The target is small ribosomal subunit protein uS17.

Target sequence: MNKNEKMVRSLMGTVVSNKMNDTVVVRVERRVKHPKYGKFIKRSTKIHAHDKGNEGQIGDIVTIRECRPISKTKSWTLVKINERAEKVE

Starting nanobody, numbered sequentially rather than by an antibody scheme: EVQLVESGGGVVQPGGSLRLSCAASGFTLSPVTNYWYRQAAGIERELIASITSSGTAYYVKSVKGRFTISRDNSENTMYLQMNSLRAEDTGLYYCATLEETPDPDYFLAHWGQGTLVTVSS

In silico complex, binder last:
């Protein structure tokens, strides 16, 4: 099994929180197999991504990339804002 | 078994168009977000577009306005319509679906073999 070939190093998701200093929380959906019933279900995963200067706003569609761990919970960084939410705060 | 098969690549001139297909088997595309990536020689695989379960599409700026992602649920197939192609669009194009991982701190995807798009005169 070649895990490195299957690795995802960049993702697109929705900013759901920007309350922390230099950090956005980005929601990403993934498919998981139900452990009891065997069919696939949708799960959301929240990723803490580094965002120097808090450029990301709630509702923004962003690209994040894997990076070296910045903290215990932060090993992703915001690299692009692809779409802004309708309102800018 | 989960499989994704990309097709529709080829050689086109700048300004040309191609339509890529991604046929899925072993799972249904529509309940989750799925993605198109591309990889030029010597460069890390680049995310270019996504389509959500509701059919809402998102694009990176370099392709927005030129590329359109869509999905045909009856054929369990998603598409990438590429218009106004440029030399910098040359690369191997992959569709991807995120899958369960043993550790929630990283992500894996099912990838196809890719379909080659060459934009040259």
């Amino acid at each position: 099994m070649n895990k490195n070939e299957k690795m995802v190093r960049s993702l697109m998701g929705t900013v759901v929180s920007n309350k922390m200093n230099d950090t956005v929380v980005v929601r990403v959906e993934r498919r998981v197999k139900h452990p009891k019933y065997g069919k696939f279900i949708k799960r959301s995963t929240k990723i803490h991504a580094h965002d120097k200067g808090n450029e990301g706003q709630i509702g923004d569609i962003v690209t994040i990339r894997e990076c070296r761990p910045i903290s215990k919970t932060k090993s992703w960084t915001l690299v692009k804002i692809n779409e802004r939410a309708e309102k800018v705060e | 078994e989960v499989q994704l098969v990309e097709s529709g690549g080829g050689v086109v001139q700048p300004g040309g168009s191609l339509r890529l297909s991604c046929a899925a088997s072993g799972f249904t595309l529509s309940p989750v977000t799925n993605y198109w990536y591309r990889q030029a020689a010597g460069i890390e695989r680049e995310l270019i577009a996504s389509i959500t379960s509701s059919g809402t599409a998102y694009y990176v700026k370099s392709v927005k306005g030129r590329f359109t992602i869509s999905r045909d649920n009856s054929e369990n197939t998603m598409y990438l319509q590429m218009n106004s192609l440029r030399a910098e669009d040359t690369g191997l194009y992959y569709c991807a679906t995120l899958e369960e991982t043993p550790d929630p701190d990283y992500f894996l995807a099912h990838w196809g073999q890719g379909t080659l798009v060459t934009v040259s005169s």

All structures and mutational effects described here are computed predictions, not measurements.

## Mutant 1: Pro31Tyr and Leu98Trp

The Pro31Tyr/Leu98Trp mutant is predicted to bind far less avidly than the starting nanobody, which remains the baseline. Before mutation, Pro31 in CDR1 only grazes target Lys42, while Leu98 in CDR3 rests against target Val8, Leu11 and Arg30. The mutant cannot be placed reliably on the target. Crowding by the larger rings is plausible, but neither mutation can be singled out.

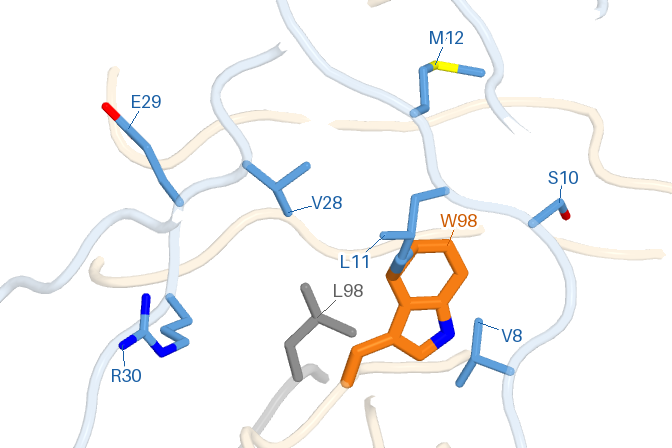
Leu98Trp, with the old side chain in gray, the new one in orange, and target residues including Val8, Leu11 and Arg30 in blue. Here and below, any dashes link polar atoms that lie close in one sampled model; the text follows the consensus of the predictions, so the two can differ.

## Mutant 2: Pro31Ile

When Pro31Ile is introduced, predicted binding improves, and this mutant becomes the baseline. Isoleucine trades proline's glancing contact with target Lys42 for packing against target Phe40 and Ile41, hydrophobic residues that probably suit an aliphatic partner. Elsewhere, binder Tyr35 gains a hydrogen bond to the backbone of target Met12, and binder Leu98 reaches target Val28.

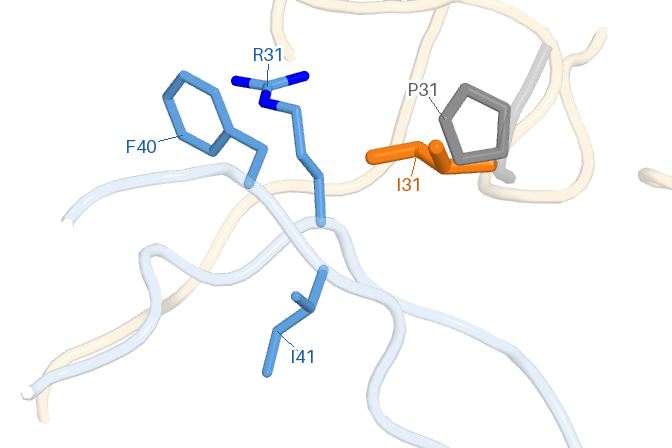
Pro31Ile beside target Arg31, Phe40 and Ile41.

## Mutant 3: Ile31Leu

Ile31Leu leaves the binder's predicted potency about the same, so the baseline keeps isoleucine. Leucine still covers target Phe40 and Ile41 and also reaches Lys42, while binder Lys64 loses its salt bridge to target Glu83. At this side-chain size, the branching pattern appears to matter little.

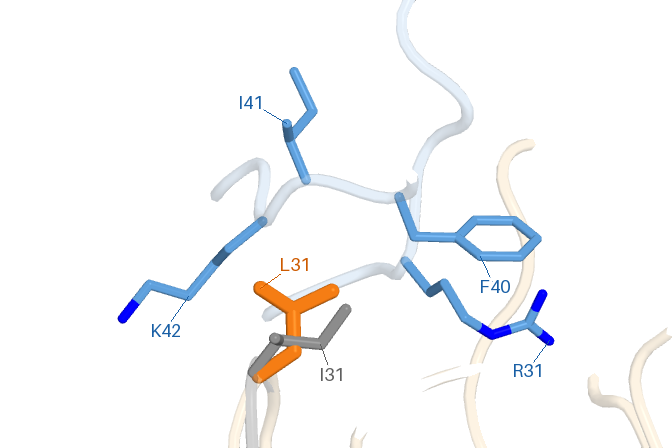
Ile31Leu beside target Phe40, Ile41 and Lys42.

## Mutant 4: Ser50Tyr and Phe107Glu

The Ser50Tyr/Phe107Glu mutant is expected to lose much of the baseline's affinity and is not retained. Ser50 in CDR2 scarcely contacts target Met12, whereas Phe107 in CDR3 sits among target Val8, Leu11, Val28, Arg30, Thr45, Ile47 and Trp76. No dependable binding geometry emerges for the mutant. Burying a carboxylate in this largely nonpolar pocket is probably costly, although the tyrosine may also contribute.

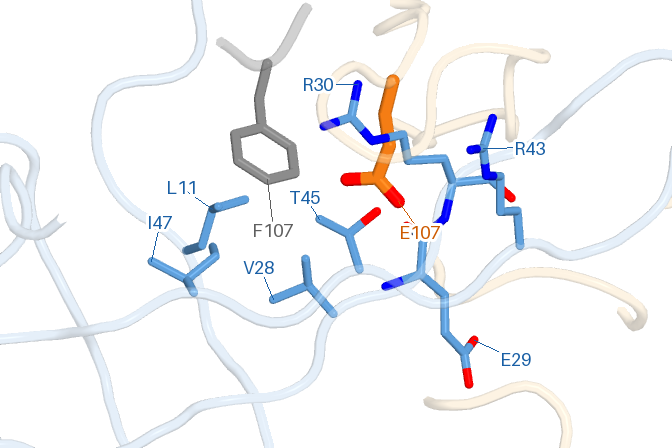
Phe107Glu superimposed on the baseline pose, among target Leu11, Val28, Arg30, Thr45 and Ile47.

## Mutant 5: Glu99Ser and Leu108Phe

Bearing Glu99Ser and Leu108Phe in CDR3, the nanobody is predicted to bind less strongly, and the baseline stands. Serine exchanges salt bridges with target Lys6 and Arg31 for a hydrogen bond to target Glu5. Phenylalanine keeps leucine's contacts with target Lys6 and Met7 and adds Met1. The lost charge pairing may outweigh the added packing, but the effects are not separated.

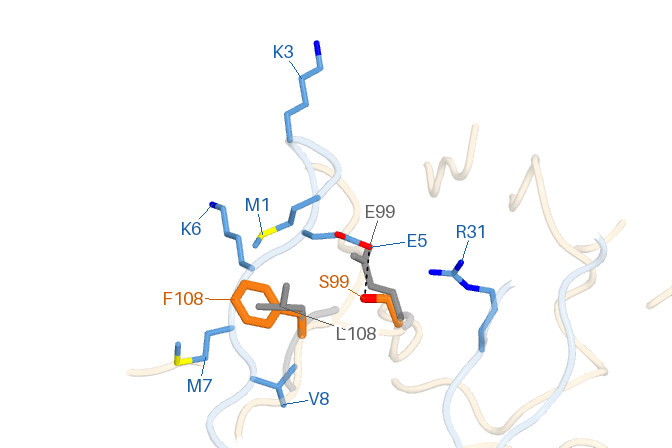
Glu99Ser and Leu108Phe with target Met1, Glu5, Lys6, Met7 and Arg31.

## Mutant 6: Leu98Tyr

Modelling indicates that Leu98Tyr weakens the interface, so leucine stays. Tyrosine preserves contact with target Val8, Leu11 and Val28 and the backbone hydrogen bond to Arg31, but no longer lies against Glu29 or Arg30. Neighboring binder Glu99 loses its salt bridge to target Lys6 and approaches the like-charged target Glu5. The larger ring seems to disturb how CDR3 is seated.

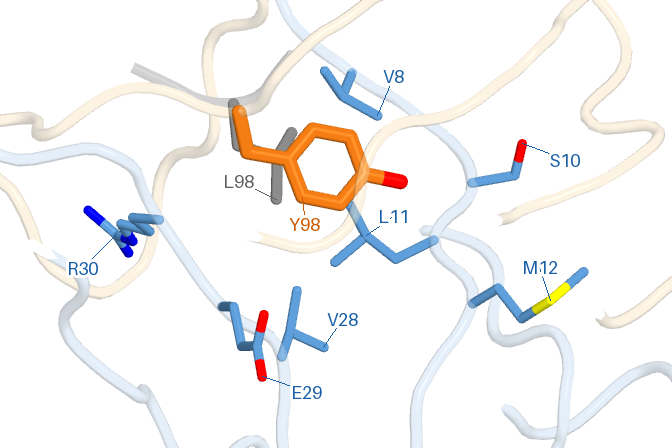
Leu98Tyr among target Val8, Leu11, Val28, Glu29 and Arg30.

## Mutant 7: Ile31Ala

The Ile31Ala mutant is predicted to bind less avidly than the baseline and is set aside. Where isoleucine covers target Phe40 and Ile41, alanine merely brushes Phe40 and Lys42. The binder Tyr35 and Leu98 contacts that arrived with isoleucine also disappear. A methyl group is probably too short to engage this patch.

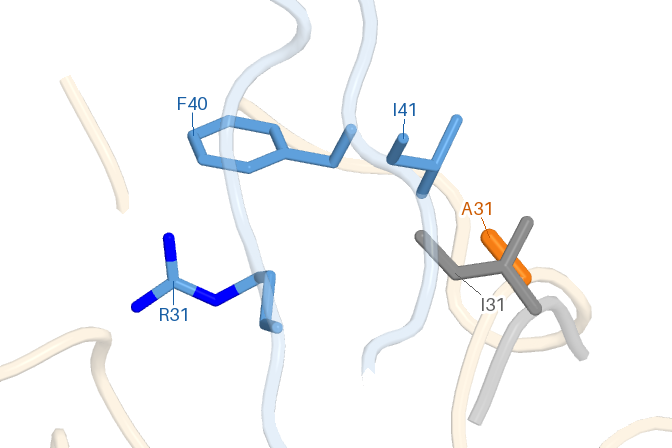
Ile31Ala beside target Arg31, Phe40 and Ile41.

## Mutant 8: Ile31Val and Glu100Leu

When Ile31Val and Glu100Leu are introduced together, computed binding declines sharply, and neither is kept. Valine retains contact with target Ile41 but loses Phe40. In CDR3, Leu100 keeps glutamate's backbone hydrogen bond to target Arg31 and its contact with target Val32. Reduced hydrophobic coverage and the loss of an acid near a basic surface could both contribute, although the local contacts do not fully explain so large a decline.

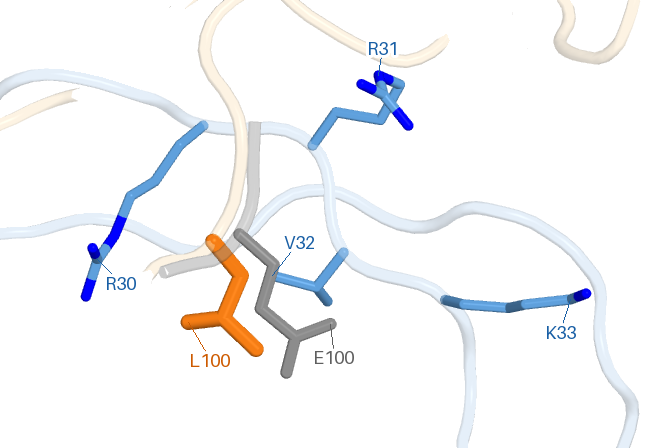
Glu100Leu alongside target Arg30, Arg31, Val32 and Lys33.

## Mutant 9: Ile31Lys

Ile31Lys is predicted to render the binder far less potent, leaving the baseline unchanged. The mutant has no reliable modelled pose, so new contacts cannot be assigned. A charged amine is presumably a poor replacement for isoleucine against target Phe40 and Ile41, suggesting that length alone is insufficient.

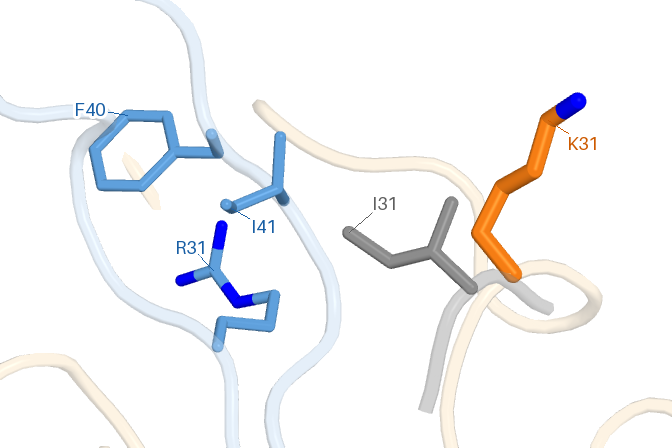
Ile31Lys with target Arg31, Phe40 and Ile41.

## Mutant 10: Phe27Trp

The Phe27Trp mutant is expected to gain affinity and becomes the baseline. Either ring at this CDR1 position lies against target Arg31 and Phe40. Binder Thr97 now also contacts that arginine, while binder Val2 ceases to. The broader, electron-rich indole may suit the cationic and aromatic neighbors better, though its unchanged partners do not themselves explain the gain.

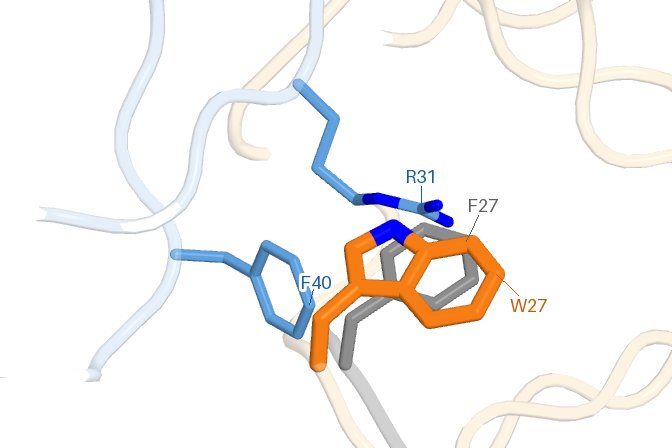
Phe27Trp beside target Arg31 and Phe40.

## Mutant 11: Thr97Asp and His110Asp

Bearing Thr97Asp and His110Asp in CDR3, the nanobody is predicted to bind more strongly, and both mutations enter the baseline. Asp97 keeps threonine's contact with target Arg31 and adds a salt bridge to it. His110 only skims that arginine, whereas Asp110 forms a salt bridge with target Lys6. Binder Glu99 gives up its own pairing with target Arg31. Better charge complementarity probably underlies the gain, but neither aspartate can be credited alone.

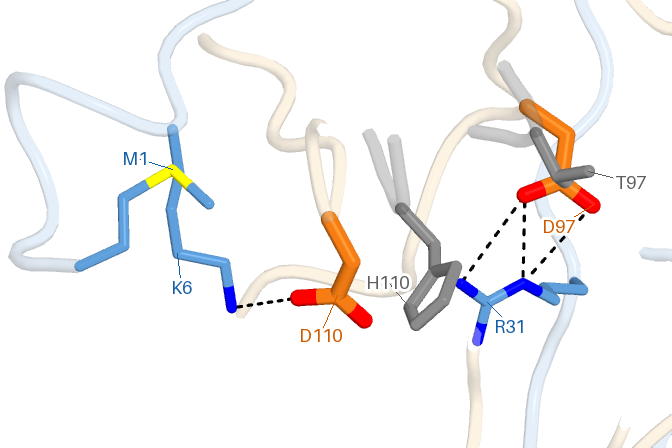
Thr97Asp and His110Asp with target Met1, Lys6 and Arg31.

## Mutant 12: Val32Glu

In the model, binder Val32Glu greatly weakens the interface and is not adopted. This CDR1 valine lies against target Glu29, Arg31 and Lys42. Glutamate instead contacts target Arg30 and Arg31, forming a salt bridge with the latter and a hydrogen bond to its backbone. Meanwhile, binder Asp97 loses packing against target Arg31, and binder Leu98 against target Val28 and Glu29. The new charge pair apparently fails to repay the disruption of CDR3.

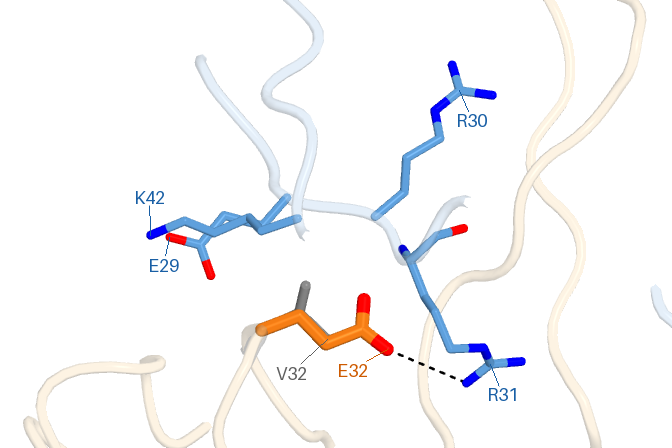
Binder Val32Glu among target Glu29, Arg30, Arg31 and Lys42.

## Mutant 13: Tyr106Glu

The Tyr106Glu mutant is predicted to bind about as well as the baseline, which retains tyrosine. This CDR3 position loses contact with target Met7, adds a salt bridge to target Lys3 and keeps its backbone hydrogen bond to target Arg30. Binder Phe107 also loses packing against target Val8. The electrostatic gain and packing losses may roughly cancel.

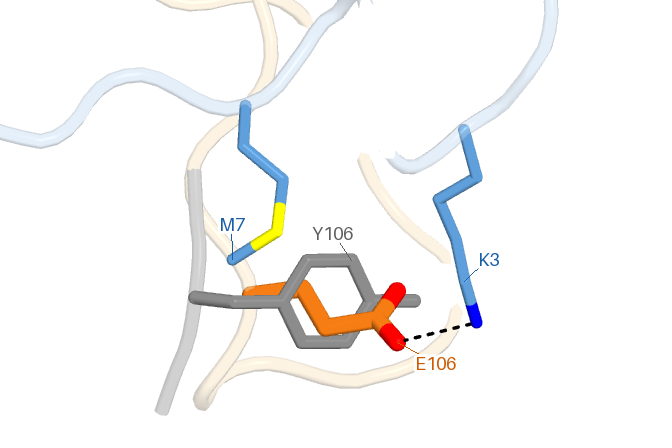
Tyr106Glu beside target Lys3 and Met7.

## Mutant 14: Phe107Trp

When Phe107Trp is introduced, predicted binding falls steeply, so phenylalanine stays. Tryptophan keeps most pocket contacts and the backbone hydrogen bond to target Val8, but loses packing against that valine. Further away, binder Tyr35 no longer rests against target Leu11 and Met12. The indole may be too large to fit without shifting the rest of the nanobody.

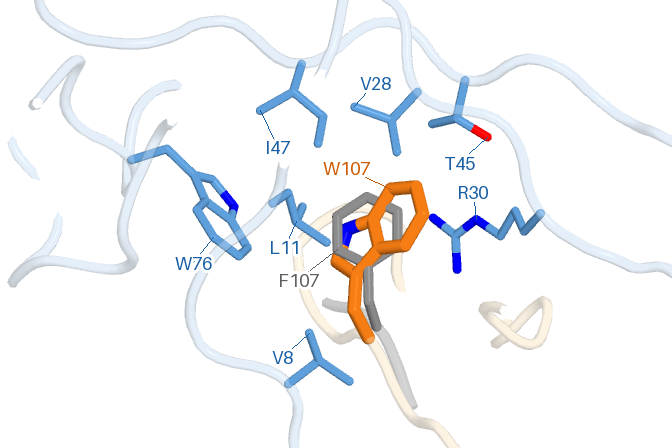
Phe107Trp among target Val8, Leu11, Val28, Ile47 and Trp76.

## Mutant 15: Phe107Val

Phe107Val is predicted to render the binder less potent and is not carried forward. Valine maintains the backbone hydrogen bond and still meets target Val8, Leu11 and Trp76, but falls short of Val28, Arg30, Thr45 and Ile47. It probably underfills the pocket, which here appears less costly than overfilling it.

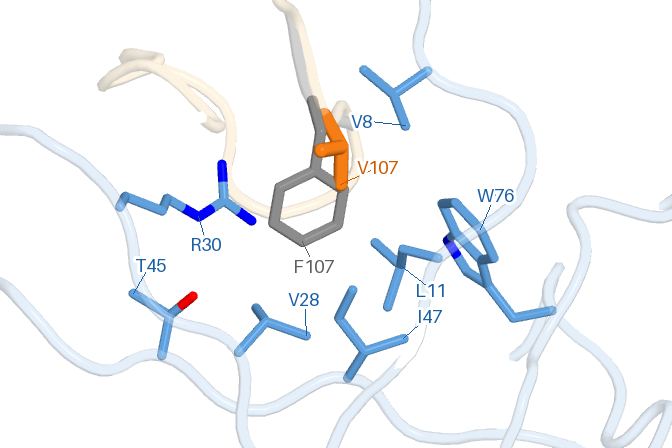
Phe107Val among target Val8, Leu11, Val28, Thr45, Ile47 and Trp76.

## Mutant 16: Glu100Asp

The Glu100Asp mutant is expected to keep roughly the affinity of the baseline and does not replace it. Aspartate preserves the backbone hydrogen bond to target Arg31 and the contact with target Val32. An added salt bridge to target Arg43 brings no evident benefit, so either acid seems acceptable.

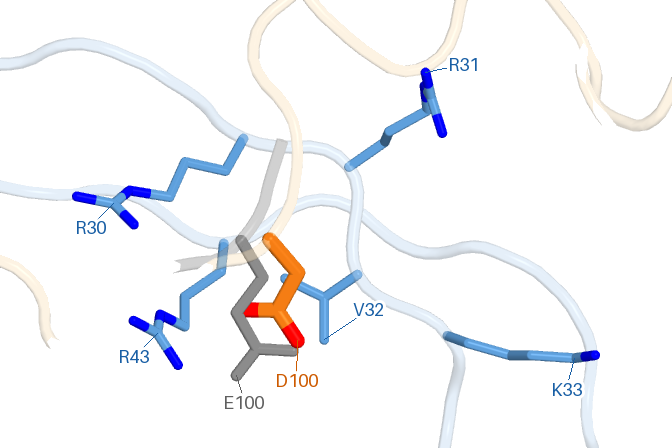
Glu100Asp with target Arg31, Val32 and Arg43.

## Mutant 17: Asp97Gly and Glu100Arg

Bearing Asp97Gly and Glu100Arg, the nanobody is predicted to bind far less strongly, and the baseline stands. Glycine forfeits aspartate's packing and salt bridge with target Arg31, offering only a backbone hydrogen bond. Arg100 keeps glutamate's contacts but brings positive charge to an already basic surface. Binder Pro104 and Tyr106 also lose backbone hydrogen bonds to target Arg30. Poorer charge matching is a plausible cause, with each mutation's share unresolved.

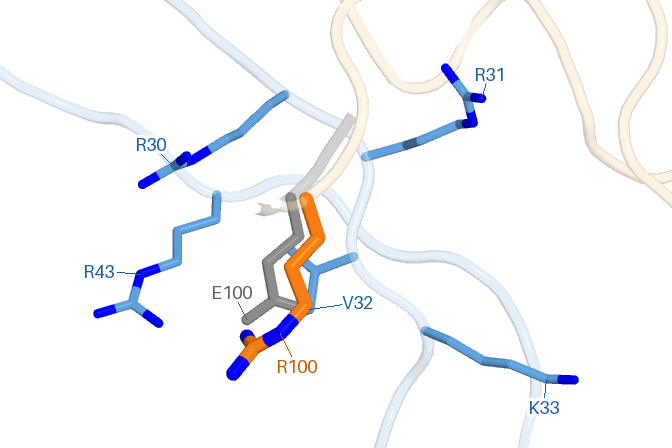
Glu100Arg with target Arg30, Arg31, Val32, Lys33 and Arg43.

## Overall best design

The best design combines Phe27Trp, Pro31Ile, Thr97Asp and His110Asp, and is predicted to bind far better than the starting nanobody.

Final sequence: EVQLVESGGGVVQPGGSLRLSCAASGWTLSIVTNYWYRQAAGIERELIASITSSGTAYYVKSVKGRFTISRDNSENTMYLQMNSLRAEDTGLYYCADLEETPDPDYFLADWGQGTLVTVSS

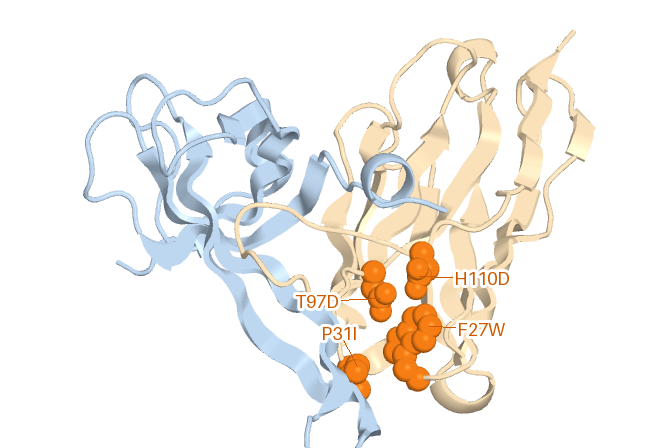
The final complex, with the target in pale blue, the binder in pale orange, and side chains that differ from the start as orange spheres.

The predictions favor closely fitted hydrophobic side chains on the binder. Phenylalanine at 107 suits the target pocket around Leu11, Val28, Ile47 and Trp76, with leucine at 98 alongside. In CDR1, isoleucine or leucine at 31 covers target Phe40 and Ile41, tryptophan at 27 lies against target Arg31 and Phe40, and valine is preferred to glutamate at 32.

They also favor acidic residues at binder positions 97, 99, 100 and 110, near target Lys6 and Arg31, although this evidence comes mostly from paired mutations. Backbone hydrogen bonds from CDR3 to target Lys6, Val8 and Arg31 accompany these side-chain contacts. Binder position 100 accepts either acid, and 106 accepts tyrosine or glutamate.

The binder changes they disfavor are aromatic bulk at 98, a larger or smaller residue at 107, a very small or positively charged residue at 31, and an acid at 32, even one that forms a salt bridge. Charge at 107 and removal of the CDR3 acids are probably also best avoided.